The target was a DUF3297 family protein from Burkholderiales, or possibly one domain of it. The binder was an antibody Fv, with its heavy and light chains each numbered sequentially. All the structures and binding changes here were computed, not measured.

The target sequence: MNGTTQLPPLPDRLSIDPRSPHHVAAVFEHDVGIRLNDKERQDVEEYCISEGWIKVPAGKTLDRKGHPLLIKLKGKVEAFYR

The starting Fv: VH: EVQLQESGPSLVKPSQTLSLTCSVTGDSDSRDVWSWIRKFPGNKLEYMGYISYRGYALYHPSLKSRISITRDTSKNQYYLQLNSVTTEDTATYYCASYYEGVWGAGTTVTVSS VL: DIVLTQSPATLSVTPGDSVSLSCRASQSVFEKLHWYQQKSHESPRLLIKYVYHLASGIPSRFSGSGSGTDFTLSINSVETEDFGMYFCQQSYRLLKTFGGGTKLEIK

This is the structural model for those sequences.
Amino acid sequence: MNGTTQLPPLPDRLSIDPRSPHHVAAVFEHDVGIRLNDKERQDVEEYCISEGWIKVPAGKTLDRKGHPLLIKLKGKVEAFYR
Amino acid sequence: EVQLQESGPSLVKPSQTLSLTCSVTGDSDSRDVWSWIRKFPGNKLEYMGYISYRGYALYHPSLKSRISITRDTSKNQYYLQLNSVTTEDTATYYCASYYEGVWGAGTTVTVSS
Amino acid sequence: DIVLTQSPATLSVTPGDSVSLSCRASQSVFEKLHWYQQKSHESPRLLIKYVYHLASGIPSRFSGSGSGTDFTLSINSVETEDFGMYFCQQSYRLLKTFGGGTKLEIK
């Protein structure tokens, strides 16, 4: 069957950072949502489903490269397209 | 420190392809990400897209049918191609680093018969 | 697209005045909001990143505040070199957007 454009599968690990090896540009042509323990968060910079974590900004602190310092939060991770 | 310089034609005819080069010099990171941005008459800025160090590009949806951003890593050069231009594509074109806010000097392109 | 609306469009002041420039986002951009200055015949220059953080070499008379949808760039005691265009820019989406700009000009 000839298909139309399909949504790419959401990977196990994904980063919004284009410098990351876990950045998948095709996914970001669409709007991605993330839940941690069944509650959606909108500040997620990176996730890993199999390891069960997300990375989010840790307040107003910047790292050495001038980007928000990230902390890892553990739990059940779910990714979805809106 | 990094310096960026845009180059290409200053005048392009309607329906032609606009081709610009961004040359990157200085102490750049091999994982850097480079953007193309344009400023229209009247001071409106439009983010056109980026190319990652892995060679993948993401484009503004309004340009996706006619834009291409590519690279030659051996020359540390990044290219913008915009097909089927109209007078509405007249702008100053900039390349810029994605994160560090470093911009090239800009190159003004006029699309006119 | 996330629309950034800057106000006022033009701000006419005398050197020494203190001013505030507004940027409003059509949806929350959290703290991924940055400010650029562009003087005549120059490329844009990063002033403030992530709402509050002065870029390297930027004088302390510049400051930023806000979160979510409402942001402010403040200049304490404007100097003659400060006249020009000011743009806010969001990076919450990978496809960034810019505000329409505020022109800071001499009265």

The site consisted mostly of loops. The heavy chain faced the target's I16–H23 loop and the helical residues A25, F28 and E29, a patch it shared with the light chain's CDR-L3. The light chain also reached an acidic region around D31, D43 and E45, and a loop running from K60 to P68.

Each mutant was built on the parent sequence, meaning the best design up to that point, and was compared with it.

## Heavy A57T + Y98F

Against this target, heavy A57T + Y98F had essentially no predicted effect on binding. In CDR-H2, threonine only grazed the target's A25, as alanine had. In CDR-H3, phenylalanine rested against the target's P18 just as tyrosine had, suggesting that this contact needed the ring and not its hydroxyl. The starting Fv remained the parent sequence.

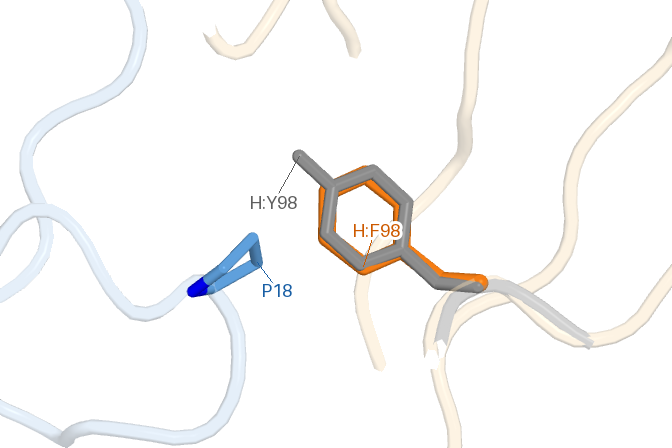
Heavy Y98F beside the target's P18, with the old side chain in gray, the new one in orange and target residues in blue. Dashes in these pictures mark polar contacts in a single prediction; the description keeps to bonds found in a majority of the models.

## Heavy L58H + light L94Y

Introduced into this binder, heavy L58H + light L94Y was a large setback for predicted binding. Light L94, in CDR-L3, had nestled among the target's I16, P18, H23 and F28. Tyrosine kept F28 and reached E29 but lost the rest, perhaps because a long, flat ring fitted this largely nonpolar patch less well than a branched chain. Heavy 58, in CDR-H2, traded the target's E29 for A25. Neither swap was kept.

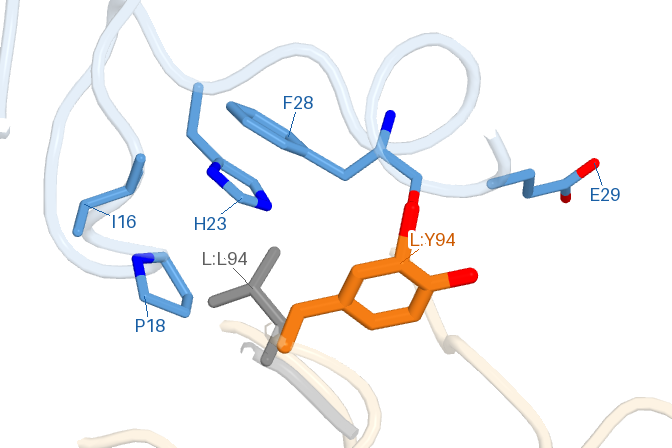
Light L94Y with the target's I16, P18, H23, F28 and E29.

## Heavy D29P + D32F

In the calculations, heavy D29P + D32F appeared to compromise binding severely. The mutant could not be placed reliably on the target, so only the old CDR-H1 contacts offered clues. Heavy D32 had formed a salt bridge with the target's R19, which phenylalanine cannot do. Heavy D29 had only brushed the target's K65, but proline might have constrained the binder's loop. Both swaps were dropped.

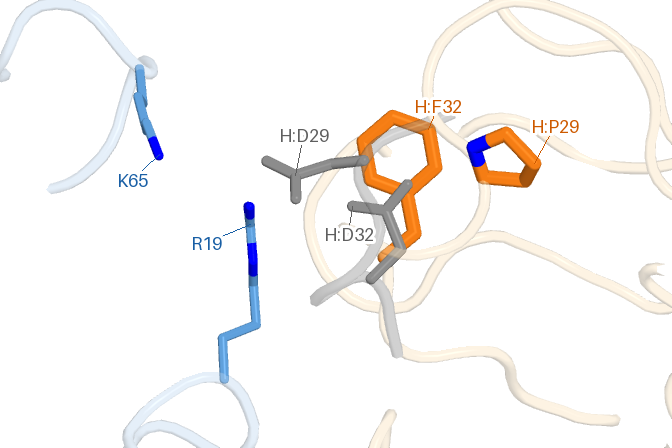
Heavy D32F + D29P, laid onto the parent's pose, with the target's R19 and K65.

## Heavy V33K + light Y50F

For heavy V33K + light Y50F, the prediction was strongly unfavorable, with no dependable binding pose. Heavy V33, in CDR-H1, had lain against the target's P18 and R19, so lysine may have brought a long, positive side chain too close to an arginine. Light Y50, in CDR-L2, had covered the target's L62 and P68. Losing its hydroxyl looked milder, but the two effects could not be separated. The parent sequence stood.

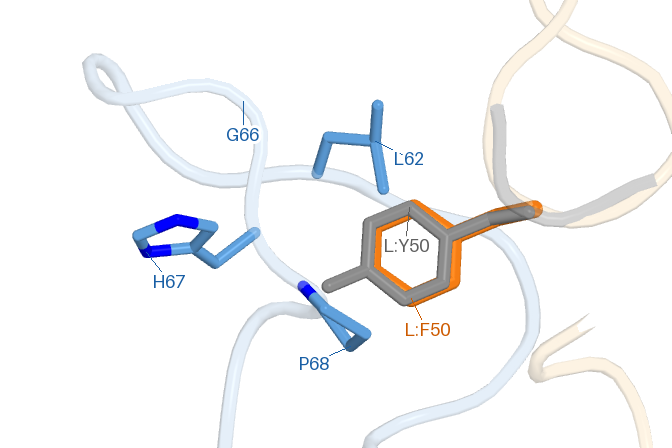
Light Y50F, laid onto the parent's pose, with the target's L62, G66, H67 and P68.

## Heavy R31E + light Y50L + Y52D + Y92Q

Once introduced, heavy R31E + light Y50L + Y52D + Y92Q set predicted binding back. In CDR-L2, light D52 gained a salt bridge with the target's K60, as did the unchanged light E31. However, leucine at light 50 kept P68 without L62, and light H53 lost its hydrogen bond to the K60 backbone.

In CDR-L3, glutamine at light 92 gave up tyrosine's hydrogen bond to the target's Q42 backbone. Heavy 31, in CDR-H1, remained peripheral. The new charge pairs apparently did not repay the losses, and the mutant was set aside.

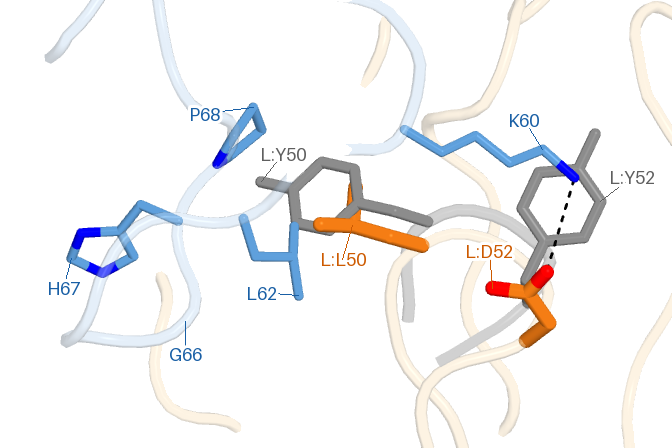
Light Y50L + Y52D with the target's K60, L62, G66, H67 and P68.

## Heavy S52I + light L94F

As modelled, heavy S52I + light L94F appeared to weaken binding sharply. Isoleucine in CDR-H2 made fuller contact with the target's P18 than serine had. Phenylalanine at light 94, though, retained only the target's F28, losing I16, P18 and H23 just as tyrosine had. That repetition suggested a poor fit for aromatic rings there, although neither was tested alone. Neither swap went forward.

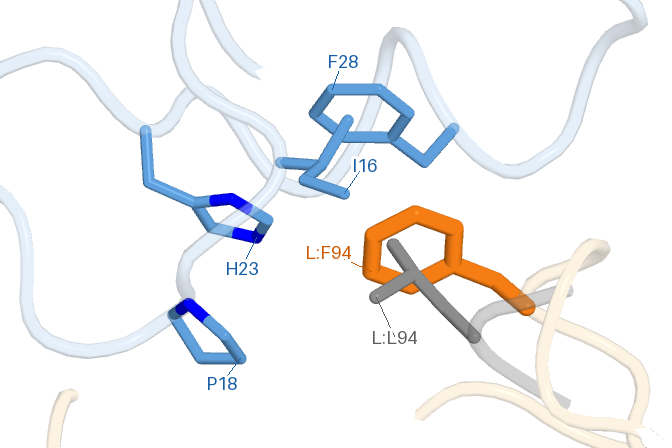
Light L94F with the target's I16, P18, H23 and F28.

## Heavy Y98F + Y99D

Heavy Y98F + Y99D was predicted to be favorable for binding. Heavy F98 preserved the contact with the target's P18. Its CDR-H3 neighbor Y99 had hydrogen-bonded to the target's D17 and leaned against D17, P18, R19 and H67, whereas aspartate made no lasting contact at all.

Y98F had appeared in a neutral mutant earlier, which hinted that Y99D mattered here, but the contacts did not explain the gain. This mutant became the parent sequence.

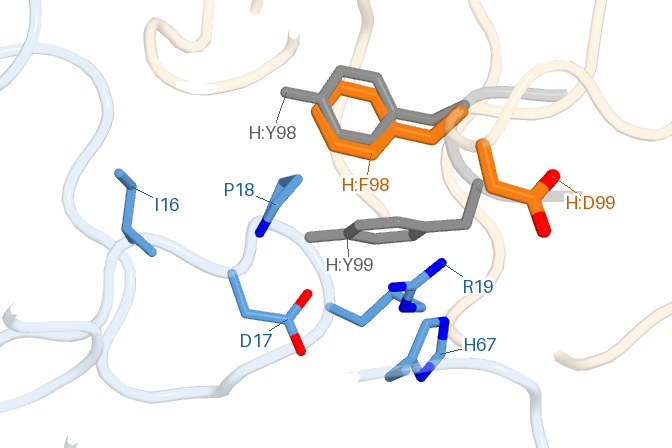
Heavy Y99D + Y98F with the target's I16, D17, P18, R19 and H67.

## Heavy Y50D + light E31L

Placed in the new parent sequence, heavy Y50D + light E31L was a major setback for predicted binding, leaving the pose uncertain. Heavy Y50, in CDR-H2, had pressed its ring against the target's P18 and hydrogen-bonded to H23. Aspartate lacks both the ring and the reach. Light E31, in CDR-L1, had only skirted the target's G59 and K60, though leucine removed a negative charge near that lysine. Both swaps were discarded.

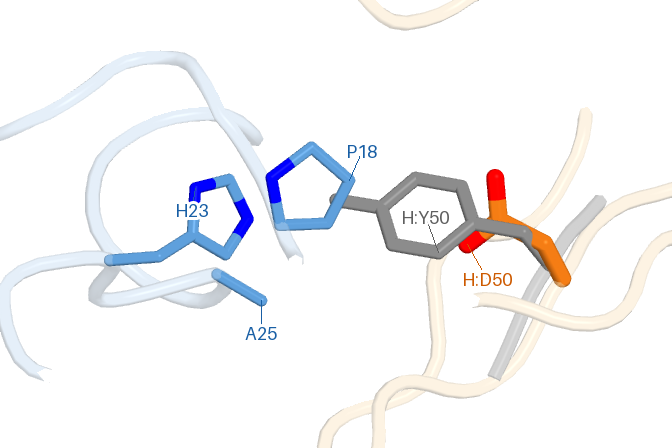
Heavy Y50D, laid onto the parent's pose, with the target's P18, H23 and A25.

## Light F30S + K49L

By the calculations, light F30S + K49L appeared to compromise binding. At framework position 49, leucine touched the target's L62 as lysine had. In CDR-L1, serine lost phenylalanine's contact with the target's Q42, and light Y92 lost its hydrogen bond to that residue's backbone. Serine may have been too small to support this edge of the interface, and new contacts with the target's P18 and K60 evidently did not compensate. The parent sequence was unchanged.

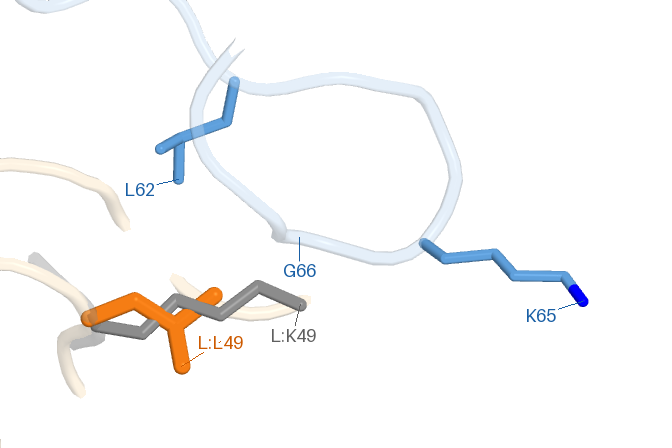
Light K49L with the target's L62, K65 and G66.

## Heavy Y50F + light Y50H

Heavy Y50F + light Y50H came out as highly unfavorable for predicted binding, and no trustworthy pose emerged. Phenylalanine on the heavy chain, like aspartate before it, lacked the hydroxyl suited to bonding with the target's H23. Histidine on the light chain offered a smaller, more polar ring to the target's L62 and P68. Either change could have been responsible, and both tyrosines stayed.

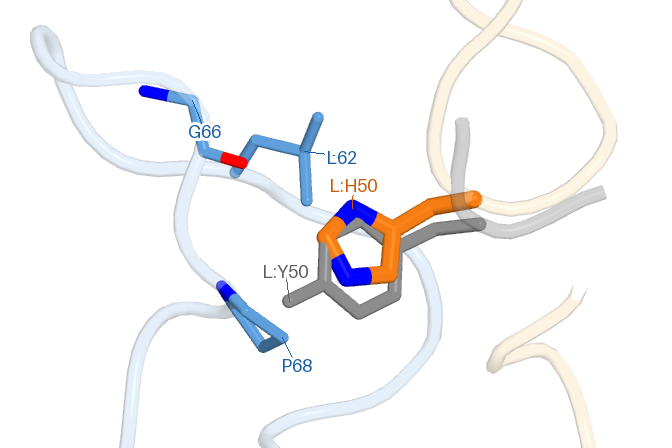
Light Y50H with the target's L62, G66 and P68.

## Heavy R54W + light H53V

Introduced together, heavy R54W + light H53V dealt predicted binding a large setback. In CDR-H2, arginine had hydrogen-bonded to the target's P21 backbone. Tryptophan instead bonded to the backbone of R19 and S20 and lay against S20 and P21.

In CDR-L2, valine kept the target's L62 but could not reproduce histidine's hydrogen bond to the K60 backbone. That loss may have mattered, though the contacts hardly explained so large a drop. The mutant was not carried forward.

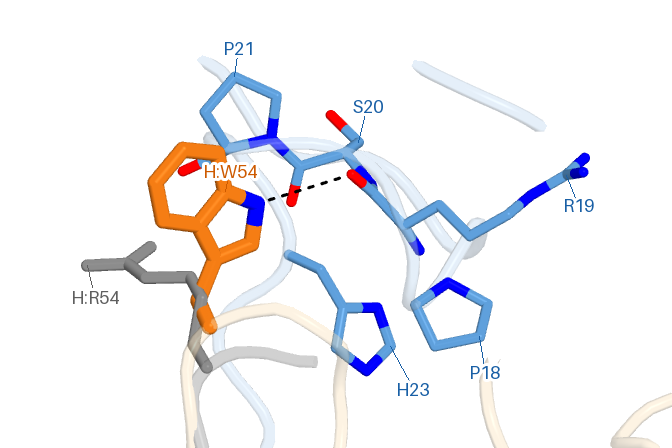
Heavy R54W with the target's P18, R19, S20, P21 and H23.

## Heavy R31Y + V33L + Y56F + light R93Y

In the models, heavy R31Y + V33L + Y56F + light R93Y appeared to damage binding badly, and the complex had no reliable arrangement. Heavy R31 and Y56 had been at the margins of the site. Leucine at heavy 33, like lysine earlier, was larger than valine and might have crowded the target's P18 and R19. Tyrosine at light 93 removed a positive charge near the target's D31. No single cause could be identified, and none of the swaps was kept.

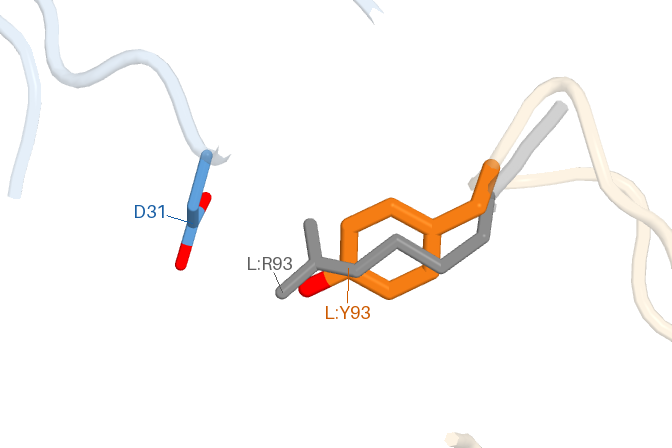
Light R93Y, laid onto the parent's pose, with the target's D31.

## Heavy S52N + light F30L

For heavy S52N + light F30L, the binding prediction was favorable. Serine at heavy 52 had scarcely reached the target's P18. Asparagine sat against it and hydrogen-bonded to its backbone, something isoleucine's side chain could not do.

Leucine at light 30 kept the target's Q42 and also reached D43, while light Y92 gained a further hydrogen bond to Q42. Unlike serine, leucine presumably retained enough nonpolar bulk for this spot. Either swap may have helped, and both entered the parent sequence.

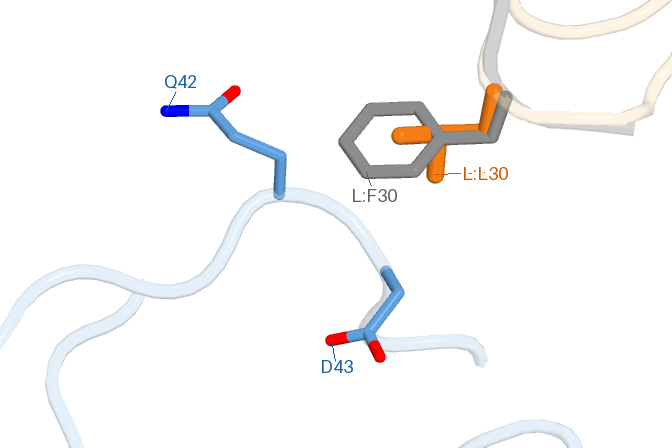
Light F30L with the target's Q42 and D43.

## Heavy S28L + Y56S + light V51T + R93K

Added to that design, heavy S28L + Y56S + light V51T + R93K was an improvement for predicted binding. Heavy 28 in CDR-H1 and light 51 in CDR-L2 had no persistent target contact before or after. Heavy 56, in CDR-H2, lost a glancing touch on the target's H23 but still grazed A25. Lysine at light 93 preserved the salt bridge that arginine made with the target's D31 in this parent. The contacts left the gain unexplained, and all four swaps went forward.

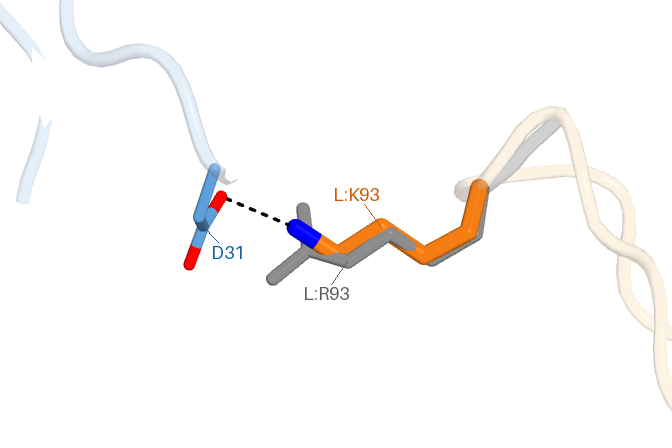
Light R93K with the target's D31.

## Heavy N52R + R54W + light H53E + L94T

As computed, heavy N52R + R54W + light H53E + L94T appeared to compromise binding greatly, and the Fv adopted a different pose. Heavy 52 left the target's P18 for I16, and heavy 54 moved from near P21 to P57, L62 and P68. Light 53 lost the target's K60 and L62. Light 94 left I16, P18 and F28 for E29, H30 and D31, hydrogen-bonding backbone to backbone with E29.

Removing several anchors at once probably allowed the shift, so the new contacts said little about individual swaps. The parent sequence was retained.

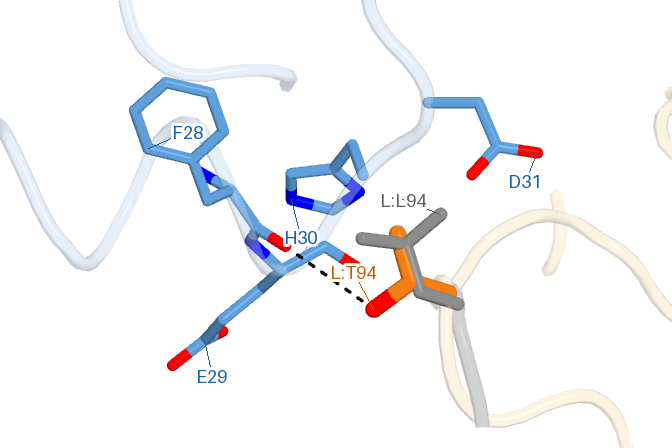
Light L94T, with the old binder laid onto the new pose, beside the target's F28, E29, H30 and D31.

## What the predictions favored

The best design carried heavy S28L + S52N + Y56S + Y98F + Y99D and light F30L + V51T + R93K. Its predicted binding was far better than the start's, and its interface was modelled with confidence.

The final Fv: VH: EVQLQESGPSLVKPSQTLSLTCSVTGDLDSRDVWSWIRKFPGNKLEYMGYINYRGSALYHPSLKSRISITRDTSKNQYYLQLNSVTTEDTATYYCASFDEGVWGAGTTVTVSS VL: DIVLTQSPATLSVTPGDSVSLSCRASQSVLEKLHWYQQKSHESPRLLIKYTYHLASGIPSRFSGSGSGTDFTLSINSVETEDFGMYFCQQSYKLLKTFGGGTKLEIK

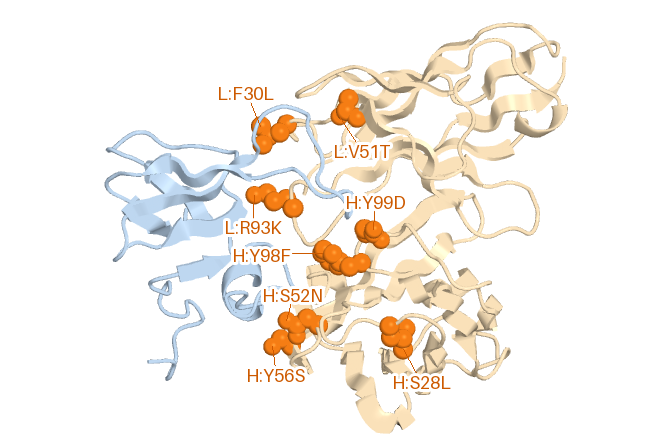
The whole final complex, with the target in pale blue, the binder in pale orange and the side chains that differ from the start as orange spheres.

Every mutant combined swaps, so these preferences remained inferences. The predictions favored surrounding the target's P18 with a compact valine at heavy 33, a ring at heavy 98, a tyrosine at heavy 50 that also bonded to H23, and an asparagine at heavy 52 that bonded to the backbone. Leucine at light 94 covered the target's I16, P18 and F28, with heavy L58 alongside on the helix. Heavy 99 needed no steady contact.

Elsewhere, they favored light Y50 over the target's L62 and P68, light H53 and Y92 hydrogen-bonding to the K60 and Q42 backbones respectively, and leucine at light 30 near D43. Lysines at heavy 64, light 32 and light 93 paired with the target's E29, E45 and D31.

The things to avoid, judging by the mutants predicted to bind worse, were aromatic rings or threonine at light 94, larger residues at heavy 33, tryptophan at heavy 54, serine at light 30, and replacing heavy D32, light H53 or either Y50. Above all, the predictions favored keeping the close fit around P18 and the backbone hydrogen bonds, whose loss new contacts elsewhere did not seem to repay.